The starting design is a 71-residue minibinder that lies with its second strand against the target, a PD(D/E)XK endonuclease domain-containing protein from Terriglobia. All structures here are predicted, and every statement about binding comes from scoring those models rather than from experiment.

Target sequence: MRKDPAPRPNRTRRARPKSSPGKPSPSRTNRDTPAQRPPKSEKTARDYELTTKRRGELSELAFVYKAASLGFHVAKPYGDSERYDFILDAGHRLWRIQVKSTTTLLCGLYRINAHRRTNNGAVPYQPGEIDFLIAHIIPENAWFILPIALIQDRTSVLLAPRRHPRGPGLFGTYREAWHLLRNP

Starting design: MRRKSVWVGAVDGELVMNINEGPEPAKRRPTDEPSVLLTDSEEAERFLRFAETATPEEALEEVRRLLRERR

Predicted starting complex, target first:
């Protein structure tokens, strides 16, 4: 386990999780990671860095792979100023797609942030900005295909886990509903 | 520093939350079922910490408790 040979200080700060796009992370306790303990703590610190940034990146890659495997073509807009992550070509129409991912449960439901951040706080995505919010439930490797009008007044969306005791939830019919991208 | 707020309630029998960080309060949704808007940041944070391990039933009961306290 050793991408970082010298625990510090090499005069240079270690690359900490910088401002992650999306939301602030709570500060971690023990800093210096690897030595603090046991291999467990070292792995945990590295996992924290990977989960804050890498999960988002991995979910976007997983989306591109999944969409391609289903016959869609996906383009990434040049730059990073657009309010959507991808343009998805479904043949009959191009869709503006925002991808969000989660591992977080609130009240036994997976929480997805359905907002963009502004100087005034979190603002829900609106139909003029994107067409679909596509949610990746990382622990299940499952996808919800959410037309934005369905969720336009929400800054958070709560999605039922597979086999949730209370049933499929408000959005259950949108689980793996890739067909909506061809027949909305 | 931006304030945090949470709206939480039931819509069609399912738990729904809106969470906002900013000067505007979290948006309410229309519902005839119990719901509450928490605009105090400490109260909102406490609810969200509670929600990390609560069931939907426990969360809705907490909503009813908060409504009783506001009378």
């Amino acid at each position: 386990m050793r991408k970082d040979p010298a625990p510090r200080p090499n005069r240079t700060r270690r690359a900490r999780p910088k401002s992650s796009p999306g939301k602030p992370s709570p500060s971690r306790t023990n800093r210096d990671t690897p030595a603090q303990r046991p291999p467990k703590s070292e792995k945990t610190a590295r996992d924290y860095e990977l989960t804050t940034k890498r999960r988002g990146e991995l979910s976007e890659l997983a989306f591109v792979y999944k969409a391609a495997s289903l016959g869609f073509h996906v383009a990434k807009p040049y730059g990073d100023s657009e309010r959507y992550d991808f343009i998805l070509d479904a043949g009959h129409r191009l869709w503006r797609i925002q991808v969000k991912s989660t591992t977080t449960l609130l009240c036994g439901l997976y929480r997805i942030n359905a907002h963009r951040r502004t100087n005034n706080g979190a603002v829900p995505y609106q139909p003029g900005e994107i067409d679909f919010l596509i949610a990746h439930i990382i622990p299940e490797n499952a996808w919800f295909i959410l037309p934005i009008a369905l969720i336009q007044d929400r800054t958070s969306v709560l999605l039922a886990p597979r086999r949730h005791p209370r049933g499929p939830g408000l959005f259950g019919t949108y689980r793996e509903a890739w067909h909506l991208l061809r027949n909305p | 520093m931006r304030r945090k707020s949470v709206w939480v309630g039931a819509v069609d029998g399912e738990l729904v939350m809106n969470i906002n960080e900013g000067p505007e309060p979290a948006k309410r949704r229309p519902t005839d079922e119990p719901s509450v808007l928490l605009t105090d940041s400490e109260e909102a944070e406490r609810f969200l910490r509670f929600a990390e391990t609560a069931t939907p039933e426990e969360a809705l009961e907490e909503v009813r408790r908060l409504l009783r306290e506001r009378r």

Along that strand, binder E14 rests on target G169 and L170, while L15 and M17 cover target L106, C107 and L158. Binder N18, I19, N20 and E21 make hydrogen bonds involving the backbone with target D153, T155 and A122, and E21 also forms a salt bridge with target R117. Binder P23 meets target N120, and R29 sits beside target R154. From the helices, A51 lies against target L106 and bonds backbone to backbone with C107, P56 touches target C107 and R166, and E57 pairs with R166.

The first mutant combines R2T, L15T and V16I. Binder R2 grazes target N119, L15 sits against target C107 and L158, and V16 lightly touches target R154, L158 and L170. The result is a large predicted loss, with no reliable placement of the binder. Threonine is shorter and more polar than leucine and may cover the hydrophobic patch poorly, but the three swaps cannot be separated.

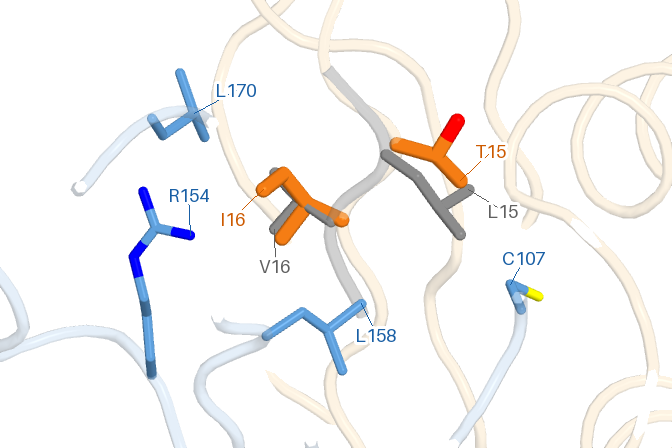
L15T and V16I with target C107, R154, L158 and L170, showing old side chains in gray, new ones in orange and target residues in blue. Dashes in these pictures mark polar contacts in a single prediction; the text counts only contacts that most of the models share.

R29L changes a binder loop arginine that leans on target R154, placing positive charge beside positive charge. Predicted binding is stronger, and this becomes the best design so far. The pose shifts, and L29 still lies against R154. Leucine probably keeps the useful contact, since an arginine's stem offers a nonpolar surface, while removing the repulsion.

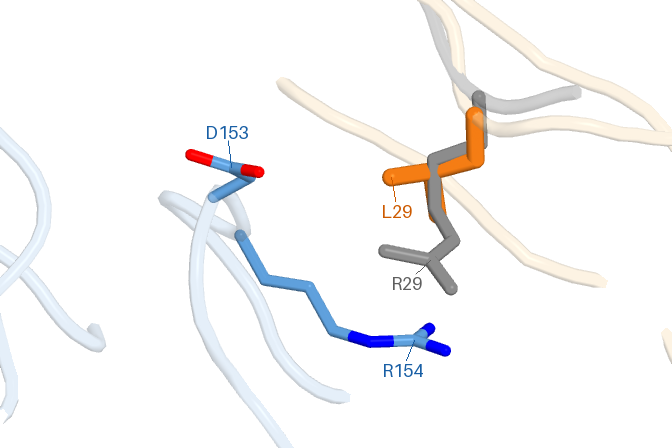
R29L with target D153 and R154.

N18V and I19V come next, both in the second strand. Binder N18 hydrogen-bonds to the backbone of target D153 and T155 and contacts R154, while I19 lies against target R111 and makes a backbone bond with T155. Predicted binding is far weaker, and the model finds no convincing complex. Valine cannot replace asparagine's side-chain hydrogen bonds and has less reach than isoleucine, so either swap could contribute.

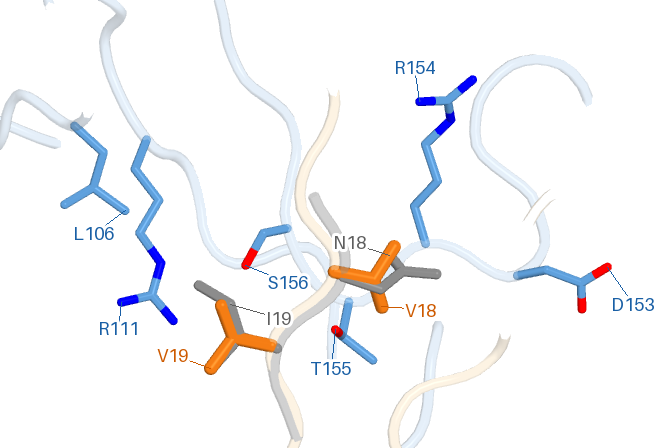
N18V and I19V with target residues including R111, D153, R154 and T155.

E21K reverses the charge of the binder residue that forms a salt bridge with target R117. Predicted binding is essentially unchanged, and the swap is not kept. K21 only brushes target G121 and A122. The bridge apparently adds little, perhaps because water competes for both charges.

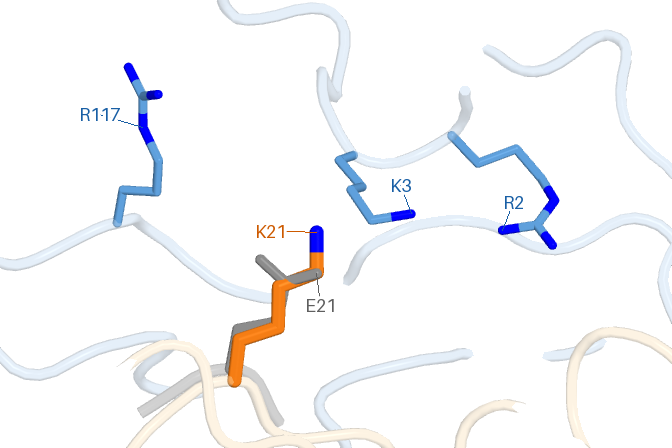
E21K with the target's R2, K3 and R117.

Another mutant joins N18S, I19M and E52F. Binder N18 and I19 engage target D153 to T155 and R111 as before, and E52 is in faint contact with target L105 and L106. A large predicted loss follows, with the binder's position left uncertain. Serine may be too short for asparagine's bonds, and methionine is less inclined than isoleucine to hold a strand's shape, though the bulky F52 could also be responsible.

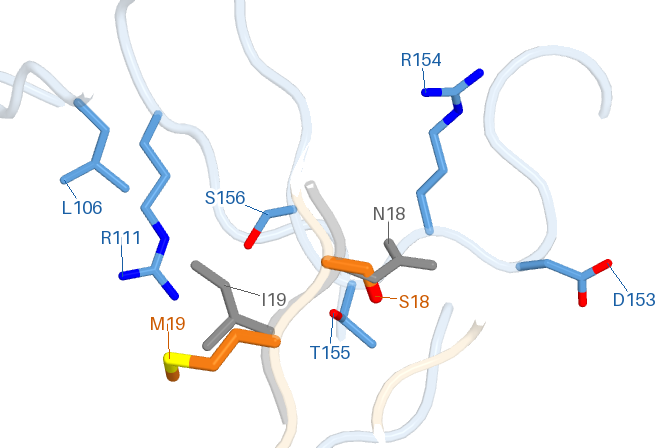
N18S and I19M with target residues including R111, D153, R154 and T155.

V16L lengthens a binder side chain that skims target R154, L158 and L170. The mutant is a predicted loss. L16 makes fuller contact with L170, so added contact alone does not ensure a gain. The contacts do not explain the decline, although valine's preference for strands may play a part.

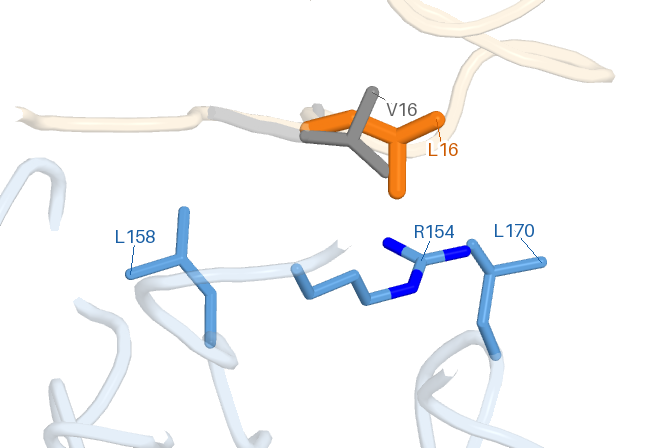
V16L with target R154, L158 and L170.

M17F and E21Y introduce aromatic rings. Binder M17 nestles against target L106 and L158, and E21 pairs with target R117. Predicted binding falls sharply, and no dependable pose emerges. Since position 21 tolerates lysine, suspicion leans toward F17, whose rigid ring may not fit where flexible methionine does. Tyrosine at 21 is not tested alone, however.

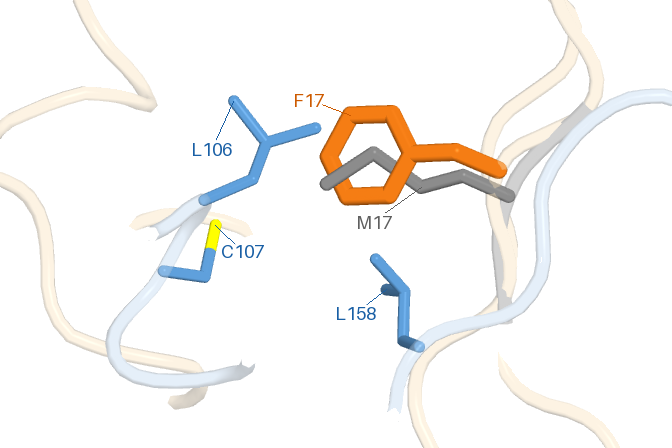
M17F with target L106, C107 and L158.

A51N and A54V enlarge two binder alanines. A51 touches target L106 and shares a backbone hydrogen bond with C107, while A54 just reaches target C107 and G108. This pair brings a large predicted loss and cannot be docked with confidence. Where backbones approach so closely, a bigger side chain at either position could push them apart.

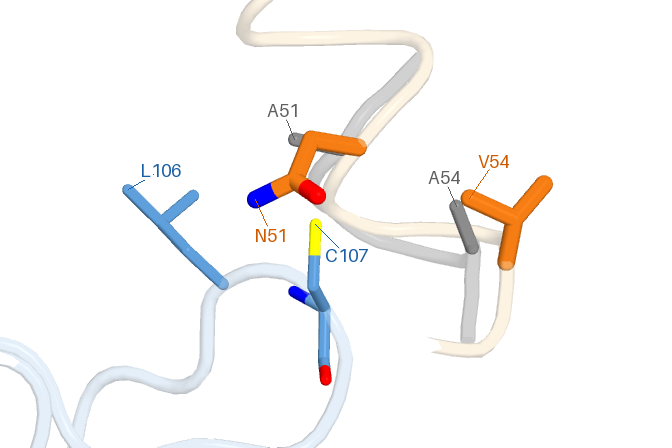
A51N and A54V with target L106 and C107.

In E57Y, the binder gives up a glutamate that lies along target R166 and forms a salt bridge with it. Predicted binding is weaker. Y57 hardly meets R166, and although binder P56 gains contact with target L109, G13 loses its backbone bond to R166 and M17 loses contact with target L158. The acid probably helps hold R166 in place, which would make this bridge more valuable than the one at position 21.

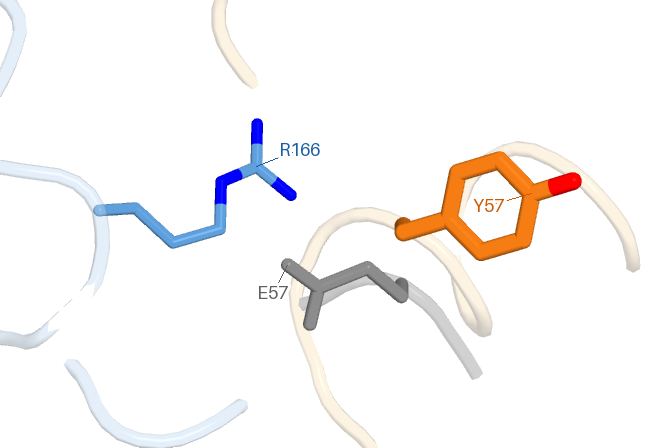
E57Y with target R166.

N20W and L29W replace the binder asparagine bonded to the backbone of target A122 and the leucine resting on target R154. The outcome is a large predicted loss, without a trustworthy pose. Tryptophan is unlikely to reproduce N20's bond, and its bulk could crowd either site.

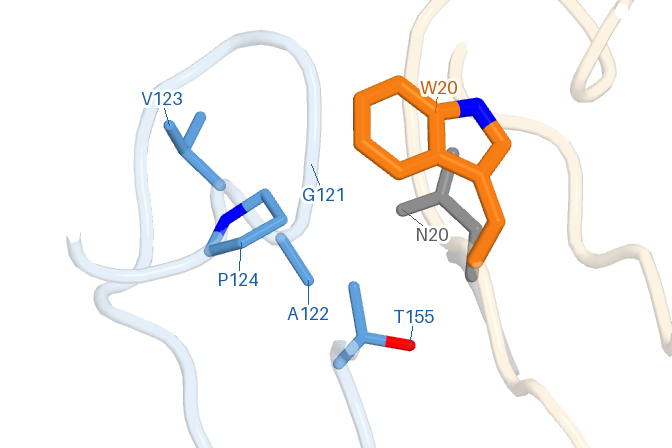
N20W with target G121, A122, V123, P124 and T155.

D12N, V16T and A51I are tried together. Binder D12 grazes target L170, V16 lightly meets target R154, L158 and L170, and A51 sits close against target L106 and C107. Predicted binding is much weaker, and the model cannot settle on an arrangement. Crowding at 51 would fit the earlier result with asparagine, but changing V16 has also been costly, so the cause remains open.

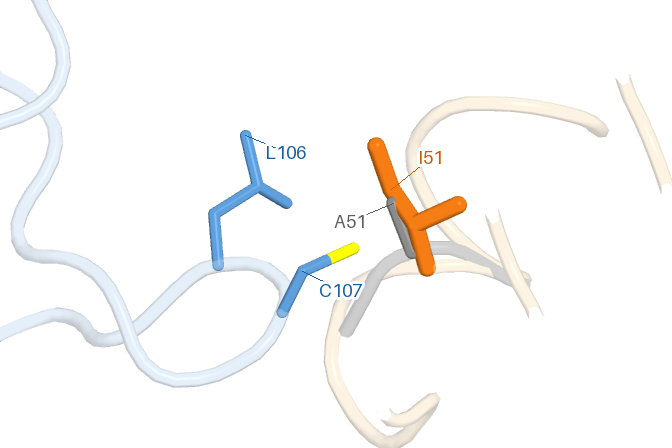
A51I with target L106 and C107.

T55L alters a binder loop residue that only brushes target C107. This single swap produces a large predicted loss and leaves no credible pose. So slight a contact does not explain it. Threonine just before a helix often caps it by hydrogen bonding to the backbone, so leucine may disturb the start of the second helix, where P56 and E57 sit.

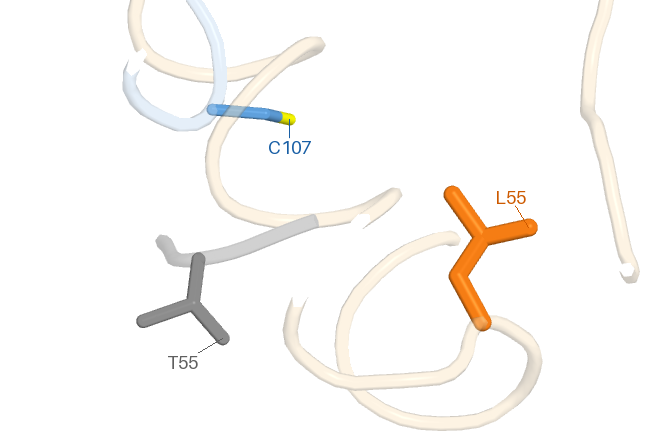
T55L with target C107.

V11I and K27R are both conservative swaps. Binder V11 makes light contact with target L170, and K27 lies against target D153 and forms a salt bridge with it. The mutant gives a predicted gain and becomes the best design so far, with both swaps carried forward alongside L29. I11 now grazes R154 as well as L170, and R27 keeps the bridge with less packing against D153. Isoleucine's extra reach or arginine's broader charged group might help, but neither is isolated.

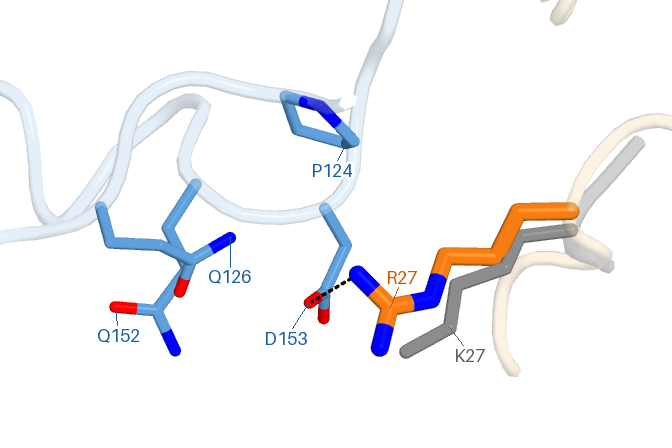
K27R with target P124, Q126, Q152 and D153.

E14I and G22F add hydrophobic side chains. At this stage binder E14 forms a salt bridge with target R166 and rests on G169 and L170, while G22 skims target N120 and G121. Predicted binding is far weaker. The binder adopts a different pose, with I14 against target P77, S81, R83 and Y84, and F22 against target H73, V74, A75 and D89. Losing the acid or a flexible glycine may undermine the original fit, and the new contacts evidently do not compensate.

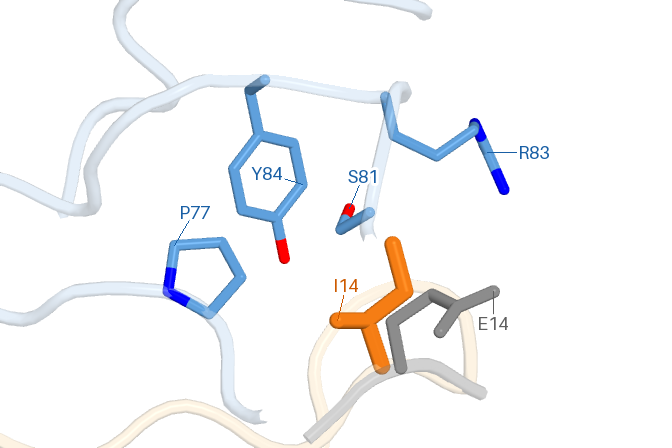
E14I with target P77, S81, R83 and Y84.

P23E, E42A and A59G are scattered across the binder. P23 rests on target N120, E42 has no consistent target contact, and A59 just touches target C107. Together they yield a large predicted gain, and all three enter the best design so far.

E23 only grazes N120, A42 still makes no lasting contact, and G59 remains in light touch with C107. The bigger changes lie elsewhere. Binder A54 settles against target C107 and gains a backbone-to-backbone bond with G108, and P56 reaches target H164. Meanwhile binder L15, N18 and I19 lose their contacts with target L158, D153 and R111, respectively. Removing the methyl at 59 may let the neighboring loop sit closer, but no one swap can take the credit.

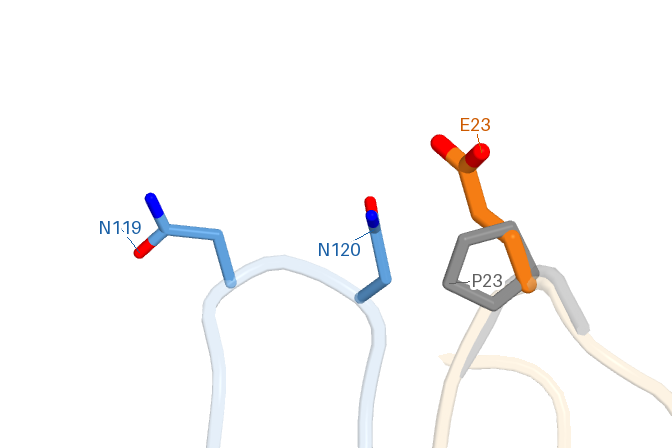
P23E with target N119 and N120.

E14D, A51L and A54L shorten an acid and enlarge both alanines. Binder E14 pairs with target R166 and touches L170, while A51 and A54 lie against target L106 and C107 and bond to the backbone of C107 and G108. A large predicted loss results, with no well-defined complex. Aspartate may fall short of R166, or the leucines may obstruct the backbone pairing.

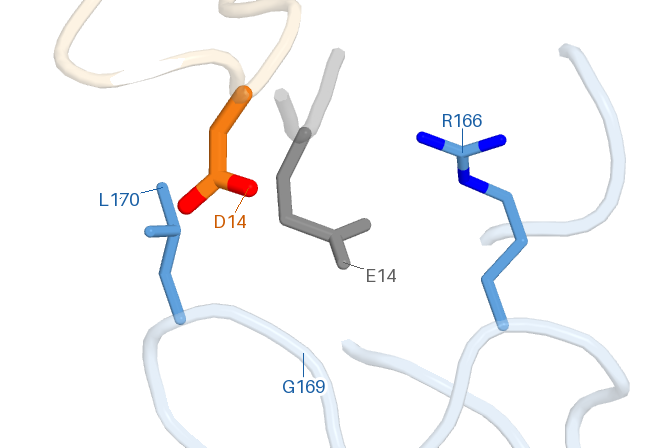
E14D with target R166, G169 and L170.

The best design overall carries V11I, P23E, K27R, R29L, E42A and A59G. Its interface is modelled with confidence, and its predicted binding is far stronger than that of the starting design.

Final design: MRRKSVWVGAIDGELVMNINEGEEPARRLPTDEPSVLLTDSAEAERFLRFAETATPEEGLEEVRRLLRERR

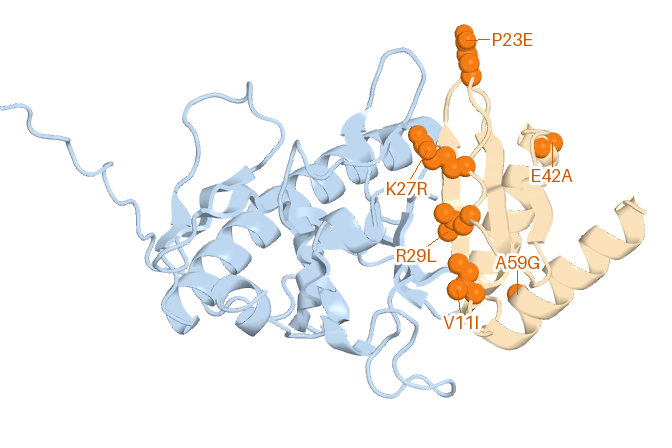
The whole final complex, with the target in pale blue, the binder in pale orange and side chains that differ from the start as orange spheres.

For this target, the predictions favor a binder strand that combines hydrophobic cover with hydrogen bonds. Binder L15 and M17 cover target C107, L106 and L158, while N18, I19 and N20 bond to target T155 and A122. They also favor small residues at binder 51 and 54, where the backbone pairs with target C107 and G108, and glutamates at 14 and 57 facing target R166, with P56 alongside. Most of these preferences rest on combined swaps and are therefore tentative.

The single swaps give firmer guidance. The predictions favor leucine over a positive charge at binder 29 beside target R154, valine over leucine at 16, threonine over leucine at 55 and glutamate over tyrosine at 57, while the charge at 21 matters little. They argue against adding bulk where the backbones meet, removing the acids near target R166, or assuming that a lightly touching residue is free to change.